Mutations in an antibody Fv directed at a DUF3263 protein

The starting design is an antibody Fv that sits across a helix and adjoining loop of its target, a DUF3263 domain-containing protein from Nocardiaceae. All structures and binding outcomes here are computed predictions, not laboratory measurements.

Target sequence: MTPNERSILEFAERWHRFDGGDEYILPTFGITPAVFYQRVLRLLIVGNSNGMDMPTCELLRQLCYRKLALLRPERTPINGALKLPASPPECA

Starting design: VH: QITLKESGPTLVKPTQTLTLTCTFSGFSLSTGPLAISWIRQPPGKALEWLASIFAKGKTFYNPSLKSRLTVTKDTSKNQVVLTMTNMDPVDTATYYCARLNPYAFDYWGQGTLVTVSS VL: DIQMTQSPSSLSTSVGDRVTITCRASQDVRYWLAWYQQKPGKAPKLLIYDASTLQSGVASRFSGSGSGTDFTFTISSLQPEDVATYFCQQDYDLPLTFGQGTKLEIK

Predicted structure:
Amino acid sequence: MTPNERSILEFAERWHRFDGGDEYILPTFGITPAVFYQRVLRLLIVGNSNGMDMPTCELLRQLCYRKLALLRPERTPINGALKLPASPPECA
Amino acid sequence: QITLKESGPTLVKPTQTLTLTCTFSGFSLSTGPLAISWIRQPPGKALEWLASIFAKGKTFYNPSLKSRLTVTKDTSKNQVVLTMTNMDPVDTATYYCARLNPYAFDYWGQGTLVTVSS
Amino acid sequence: DIQMTQSPSSLSTSVGDRVTITCRASQDVRYWLAWYQQKPGKAPKLLIYDASTLQSGVASRFSGSGSGTDFTFTISSLQPEDVATYFCQQDYDLPLTFGQGTKLEIK
């Protein structure tokens, strides 16, 4: 896990109790909340990085699903991170 | 120098609405992921978190008291206002405002004792 | 709500002694636990966050350990100025909750 990926995951862990901390995502990472939650979900699927316990991992998965459902990420024509980046490796 | 100070009435009657103001200086809510929070302590008892408000106004309340609490902010004055309705003698406590960073409550006001009595 | 239970409720010991206070959470809070010191008539002062990280400006005789549900706060060598009540606080989920405190006195 890269330092940037660790920072994204730690932010998600720290902010879950305050509904994700969406207003601080863009200032902190330079990405939209939609891109942020897509990246968090990908990191959780690849494995339990940073020794995260299963209850916390499940809380973050549920947060990501809820946030991404609210964003309705379908065929949005806008330039930007409306989907996950180019096909990441599948979970091992 | 980071400071927070609570102001408002020290005595209220049952059923009245309490309004407290937290005036803070030495930092801005907009410079980081910080919240101003209200926490109370009944005499001889544990601290109780009441609410936290973030820079853009997003506010979180203790669910047990949510129907009675409103927190607002005035960024231009570095002030946060707590309103608590229908006060009761059991609400007698020292009321603190404190700064919440991502980790903990790192700076606290001196507190103000609010007594609810006929 | 996550209940925080401290033990002991009070403690009387001598200057120079090692002091140990425990805090138990009613469910797993990982390492998101803080310790505060509160002297009579004063606001709490943050000593430790994330279970074991010492707040800037806090004396090194204070330390914390633990994760999950069981946490320990230690003063390695008690000083006269350490007379206070000590509280733990979980930062894992809302409402944020505090232990009922441990009153520390000197014999």

Numbering is sequential along each chain. Binder residues are labelled VH or VL, and unlabelled residues belong to the target. VH covers the aromatic patch of Trp15, Phe18 and Tyr24, while VL forms salt bridges with Glu13, Arg14 and Arg17. Each round mutates the template, the best design so far, and is compared with it.

1. VH Thr31 to Ala, in CDR-H1, raises predicted affinity and is carried forward. Neither side chain makes a stable contact with the target. Elsewhere, VH Pro102 stops packing against Arg14, and VL Arg30 against Asp53 and Thr56. These changes do not explain the gain.

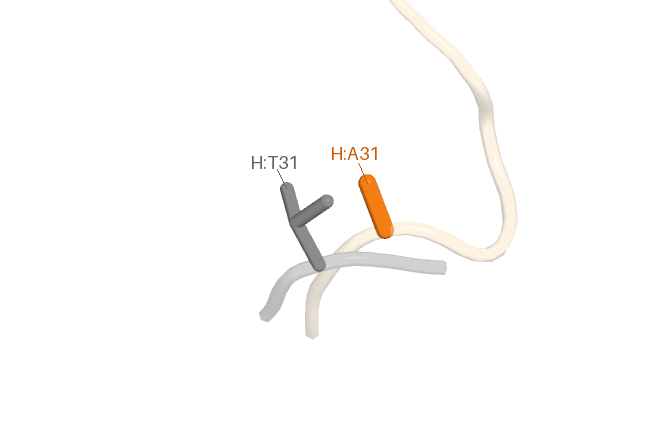
VH Thr31 to Ala, with the old side chain gray and the new one orange; target residues, otherwise blue, are too distant to appear. Here and below, any dashes link polar atoms that lie close in one sampled model; the discussion ignores those that don't recur across predictions.

2. With VH Phe60 to Ile, in CDR-H2, predicted affinity falls sharply. The phenylalanine lies against Phe18 and Asp19, whereas the mutant cannot be placed reliably on the target. A branched aliphatic side chain may be a poor substitute for a flat ring here.

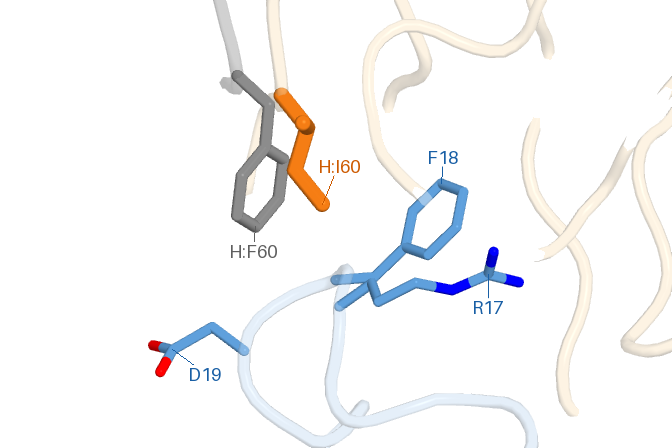
VH Phe60 to Ile, beside target Arg17, Phe18 and Asp19.

3. VH Phe54 to Tyr, in CDR-H2, brings a large fall in predicted affinity. The original ring nestles among Trp15, Phe18 and Tyr24. An added hydroxyl may be costly in this largely nonpolar patch, although the mutant complex is too uncertain to show its contacts.

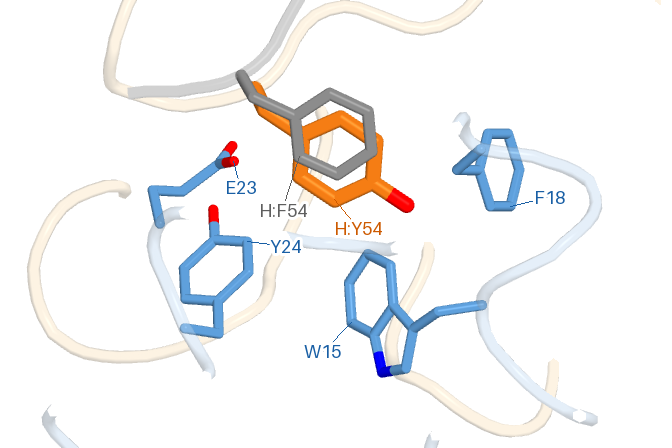
VH Phe54 to Tyr, with target Trp15, Phe18, Glu23 and Tyr24.

4. This round pairs VH Phe54 to Ala with VL Leu96 to Asp, in CDR-L3, and predicted affinity falls steeply. No dependable binding mode emerges. Alanine removes the ring from the aromatic patch, and aspartate puts a charge where leucine grazes Arg17 and Phe18. Either change could be responsible.

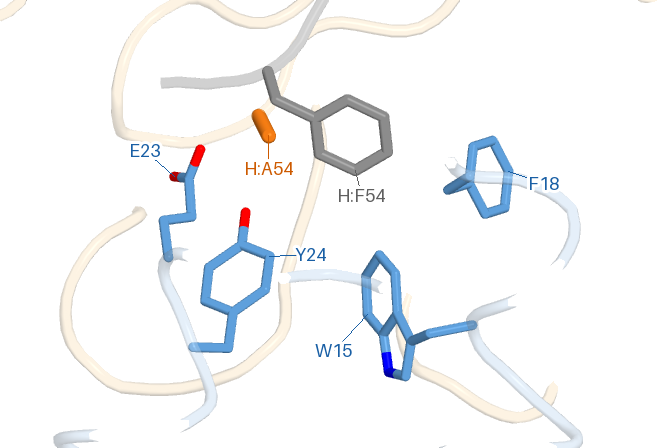
VH Phe54 to Ala, with target Trp15, Phe18, Glu23 and Tyr24.

5. VH Lys56 to His, in CDR-H2, leaves predicted affinity about level, and the template keeps lysine. Histidine preserves the contact with Glu23 and adds one with Tyr24. Nearby, VH Lys58 gains a salt bridge to Glu23 but loses its packing against Asp19, so the changes may offset each other.

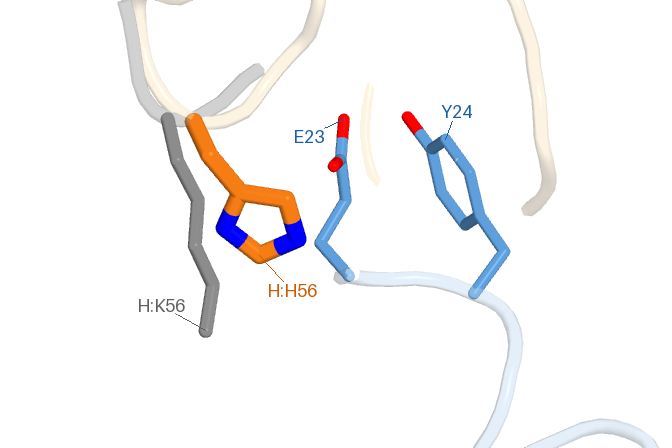
VH Lys56 to His, next to target Glu23 and Tyr24.

6. VL Asp91 to Asn and VL Asp93 to Tyr, both in CDR-L3, together raise predicted affinity and enter the template. Asparagine keeps the backbone hydrogen bond to Arg17 and replaces the salt bridge with a neutral hydrogen bond. Tyrosine rests on Leu59, whereas VL Asp93 only brushes His16 and Arg17. VH Pro102 also regains Arg14, and VL Trp32 picks up Arg17. The added packing plausibly helps, but neither mutation can be credited alone.

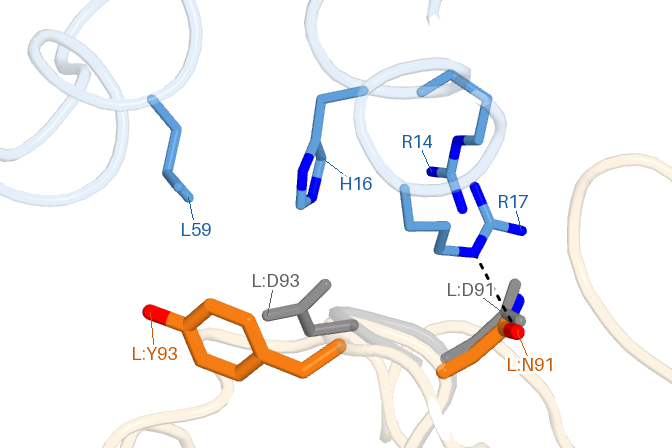
VL Asp91 to Asn and VL Asp93 to Tyr, with target Arg14, His16, Arg17 and Leu59.

7. After VL Tyr92 to Gln and VL Leu94 to Val, in CDR-L3, predicted affinity falls. Glutamine retains the backbone hydrogen bond to His16 but loses the tyrosine's packing against His16 and Thr56 and its hydrogen bond to Thr56. Valine, like leucine, contacts Arg17 and Phe18. Arg17 also loses VL Trp32 and the side-chain bond from VL Asn91. The missing ring is the likelier cause, though it is not tested separately.

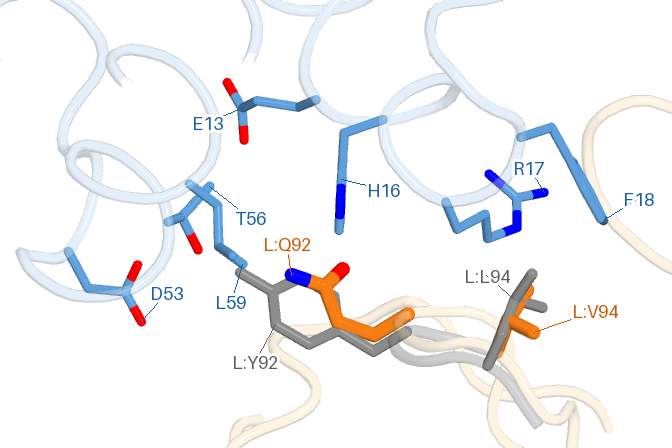
VL Tyr92 to Gln and VL Leu94 to Val, among target residues including His16, Arg17, Phe18 and Thr56.

8. VL Asp50 to Ser, in CDR-L2, lowers predicted affinity. Aspartate forms a salt bridge with Arg14, while the short, neutral serine finds no lasting partner, and VL Trp32 loses contact with Arg17. The charge pair appears to be worth keeping.

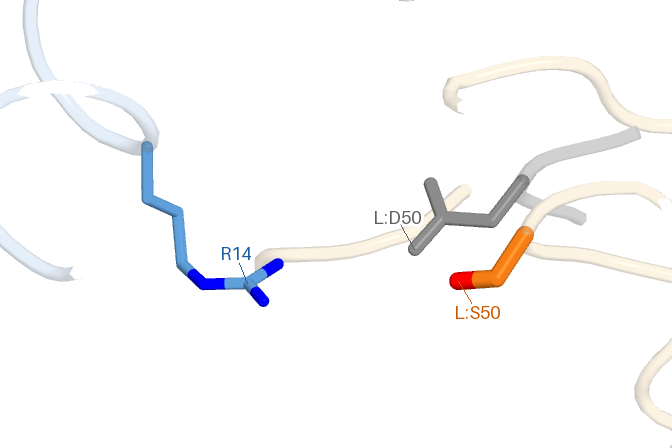
VL Asp50 to Ser, opposite target Arg14.

9. In CDR-L1, VL Arg30 to His with VL Tyr31 to Phe leaves predicted affinity essentially unchanged, and neither is kept. Histidine trades the arginine's salt bridge with Glu13 for hydrogen bonds to Asp53 and Thr56, perhaps an even exchange. Either ring at VL position 31 only skims the target.

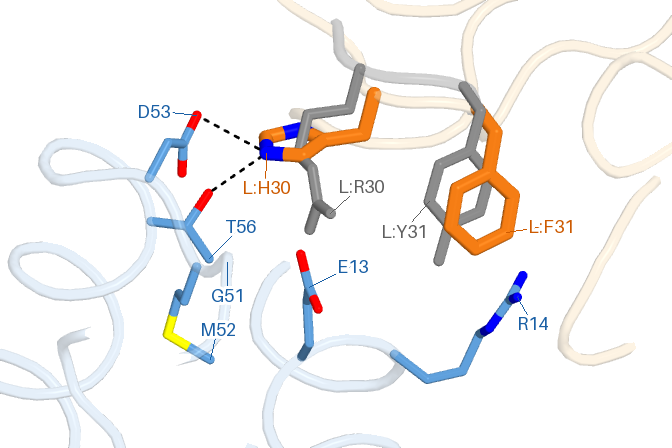
VL Arg30 to His and VL Tyr31 to Phe, near target residues including Glu13, Arg14, Asp53 and Thr56.

10. VH Phe54 to Tyr is made again, on the template from round 6, and predicted affinity falls. This time the complex can be interpreted, and tyrosine meets Trp15, Phe18 and Tyr24 just as phenylalanine does. The hydroxyl gains no hydrogen bond to the target, which suggests an uncompensated cost of burying it.

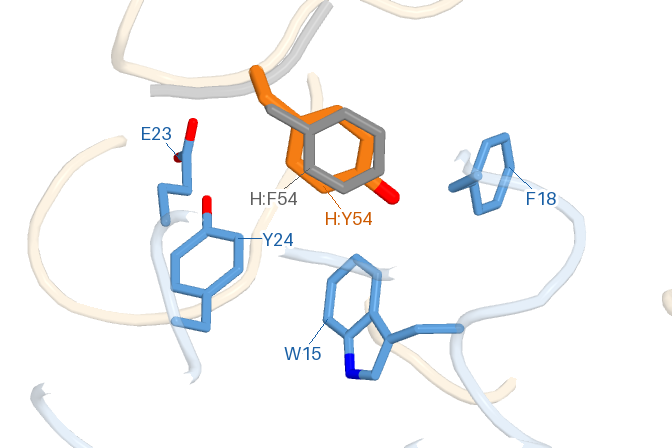
VH Phe54 to Tyr, amid target Trp15, Phe18, Glu23 and Tyr24.

11. VH Phe60 to Arg sends predicted affinity down sharply. Packing against Phe18 and Asp19 gives way to a glancing contact with Arg17, and the Fv shifts. VH Phe54 leaves Trp15 and Tyr24 for Arg17, VH Lys56 loses Glu23, and VH Pro102 gains Trp15 and Phe18. Taken with round 2, this points to the VH Phe60 ring as an anchor for the binding mode.

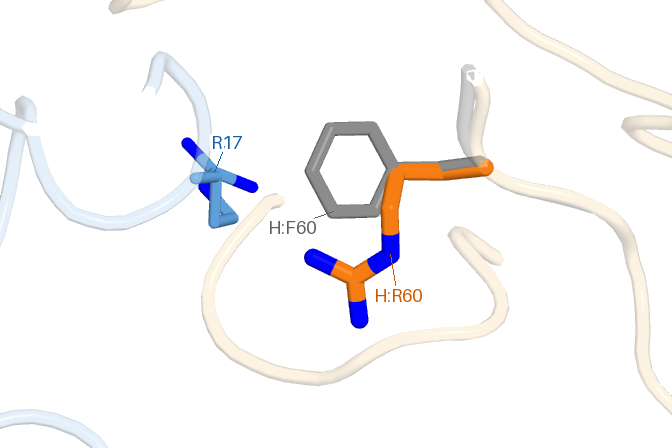
VH Phe60 to Arg near target Arg17, with the old binder superimposed on the new pose.

12. With VH Pro33 to Val, in CDR-H1, predicted affinity falls. Both residues lie against Trp15 and Tyr24, so the contacts offer no explanation. Proline's constrained backbone may help to shape the loop.

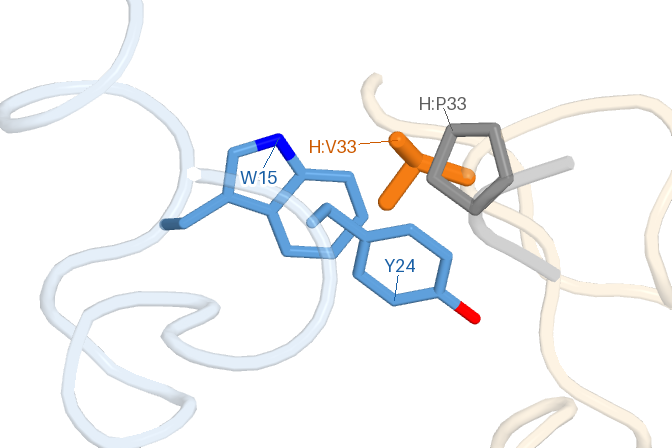
VH Pro33 to Val, beside target Trp15 and Tyr24.

13. VH Pro102 to Trp, in CDR-H3, lowers predicted affinity. The indole keeps contact with Arg14 and reaches Phe11 and Trp15, but the backbone hydrogen bond to Arg17 disappears. The extra surface seems not to make up for a disturbed backbone fit.

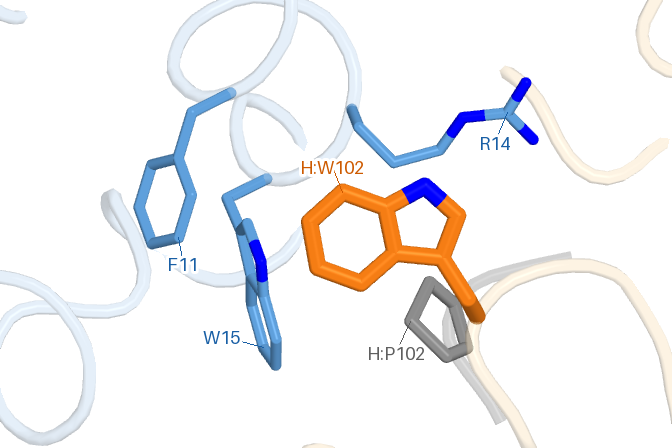
VH Pro102 to Trp, with target Phe11, Arg14 and Trp15.

14. For VH Pro102 to Tyr, predicted affinity also falls. Tyrosine packs against Arg14 and Trp15 and likewise gives up the backbone bond to Arg17. A bulky ring may keep this loop from sitting as it does with proline.

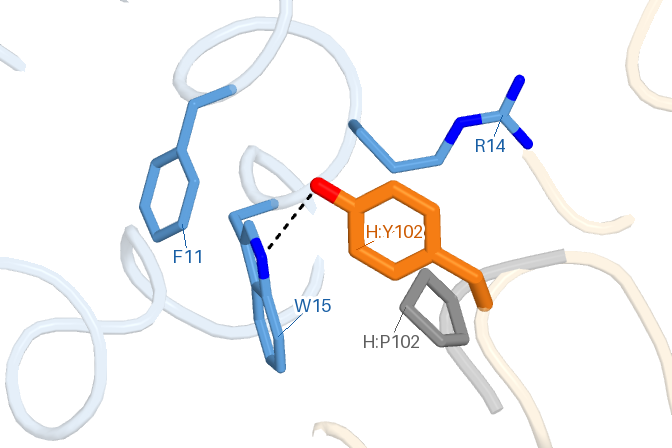
VH Pro102 to Tyr, with target Phe11, Arg14 and Trp15.

15. VH Pro33 to Leu produces a fall in predicted affinity. Leucine retains Trp15 and Tyr24 and even extends to Phe11. Since valine also loses ground, proline's compact shape or rigidity probably matters more than added hydrophobic contact.

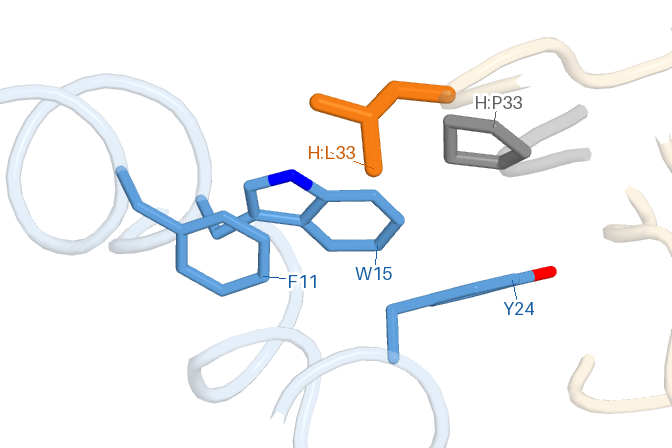
VH Pro33 to Leu, beside target Phe11, Trp15 and Tyr24.

16. On changing VL Leu96 to Phe, predicted affinity falls. The ring packs against Phe18, which leucine only grazes, and VL Arg30 gains packing against Glu13. These added contacts do not account for the loss; crowding is one possibility.

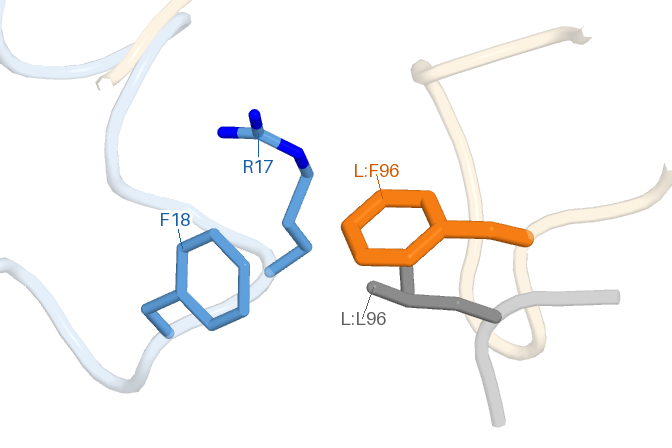
VL Leu96 to Phe, next to target Arg17 and Phe18.

17. VH Pro102 to Gln combined with VL Asn91 to Val lowers predicted affinity. Glutamine makes backbone hydrogen bonds to Arg14 and Arg17 and packs against Trp15 instead of Arg14. Valine keeps the backbone bond to Arg17 but cannot supply asparagine's side-chain bond, and VL Trp32 loses Arg17. A looser hold on that arginine or a more flexible CDR-H3 could each contribute.

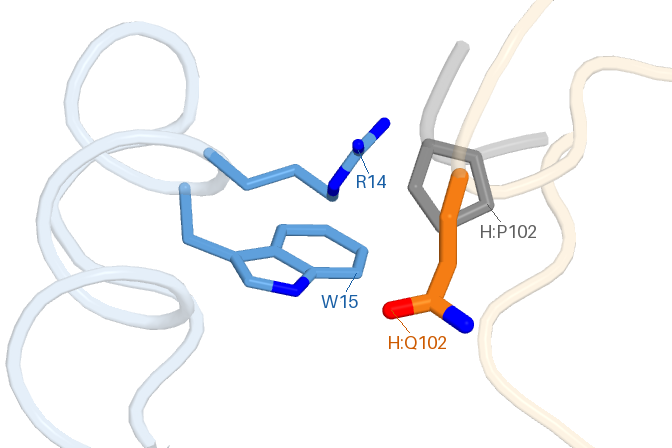
VH Pro102 to Gln, with target Arg14 and Trp15.

18. With VL Trp32 to Phe, in CDR-L1, predicted affinity rises, and the mutation is kept. The smaller ring stays against Glu13 and Arg14 but releases Arg17, while VH Pro102 moves its packing from Arg14 to Trp15. Phenylalanine may let the loops settle better on the helix. The gain also suggests that losing this position's Arg17 contact is not enough to explain rounds 7, 8 and 17.

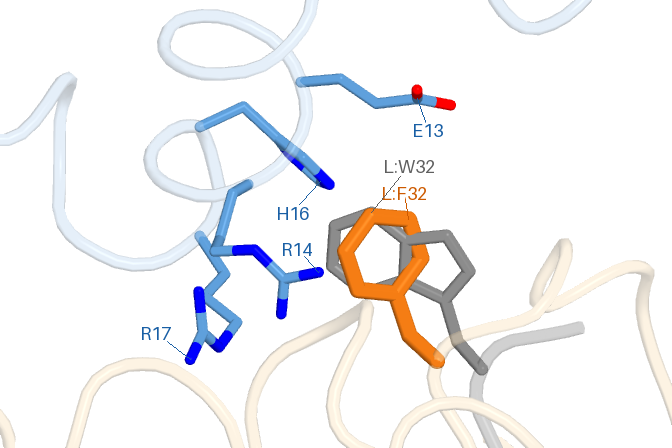
VL Trp32 to Phe, with target Glu13, Arg14, His16 and Arg17.

The best design is that of round 18, carrying VH Thr31 to Ala, VL Trp32 to Phe, VL Asp91 to Asn and VL Asp93 to Tyr. Its predicted affinity is far above that of the starting design, and its interface is modelled with confidence.

Final design: VH: QITLKESGPTLVKPTQTLTLTCTFSGFSLSAGPLAISWIRQPPGKALEWLASIFAKGKTFYNPSLKSRLTVTKDTSKNQVVLTMTNMDPVDTATYYCARLNPYAFDYWGQGTLVTVSS VL: DIQMTQSPSSLSTSVGDRVTITCRASQDVRYFLAWYQQKPGKAPKLLIYDASTLQSGVASRFSGSGSGTDFTFTISSLQPEDVATYFCQQNYYLPLTFGQGTKLEIK

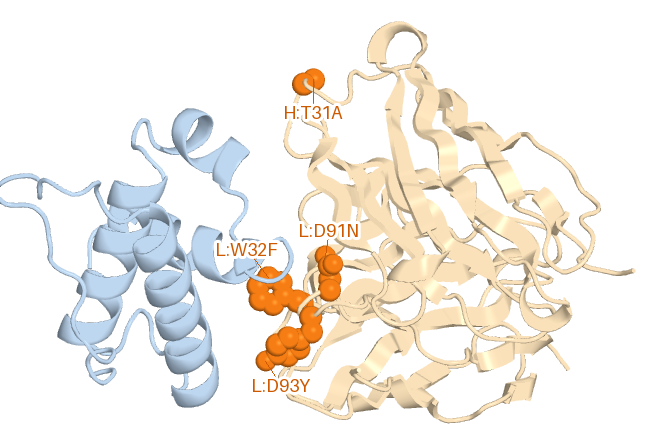
The whole final complex, with the target pale blue, the binder pale orange and side chains that differ from the start as orange spheres.

Around the target's Trp15, Phe18 and Tyr24, the predictions favor phenylalanine at VH positions 54 and 60 and compact, rigid proline at VH positions 33 and 102, the latter with backbone hydrogen bonds to Arg14 and Arg17. Along the polar stretch from Glu13 to Arg17, they favor an acidic residue at VL position 50 and phenylalanine over tryptophan at VL position 32. Paired mutations give less direct support to a hydrogen-bonding side chain at VL position 91 and to tyrosines at VL positions 92 and 93, near His16 and Leu59. Alanine is preferred at VH position 31 for no evident reason, while VH position 56 and VL positions 30 and 31 tolerate the changes tried. The predictions argue against removing the VH phenylalanine rings or adding polarity there, breaking the Arg14 salt bridge, and enlarging the two prolines or VL Leu96 merely to add contact.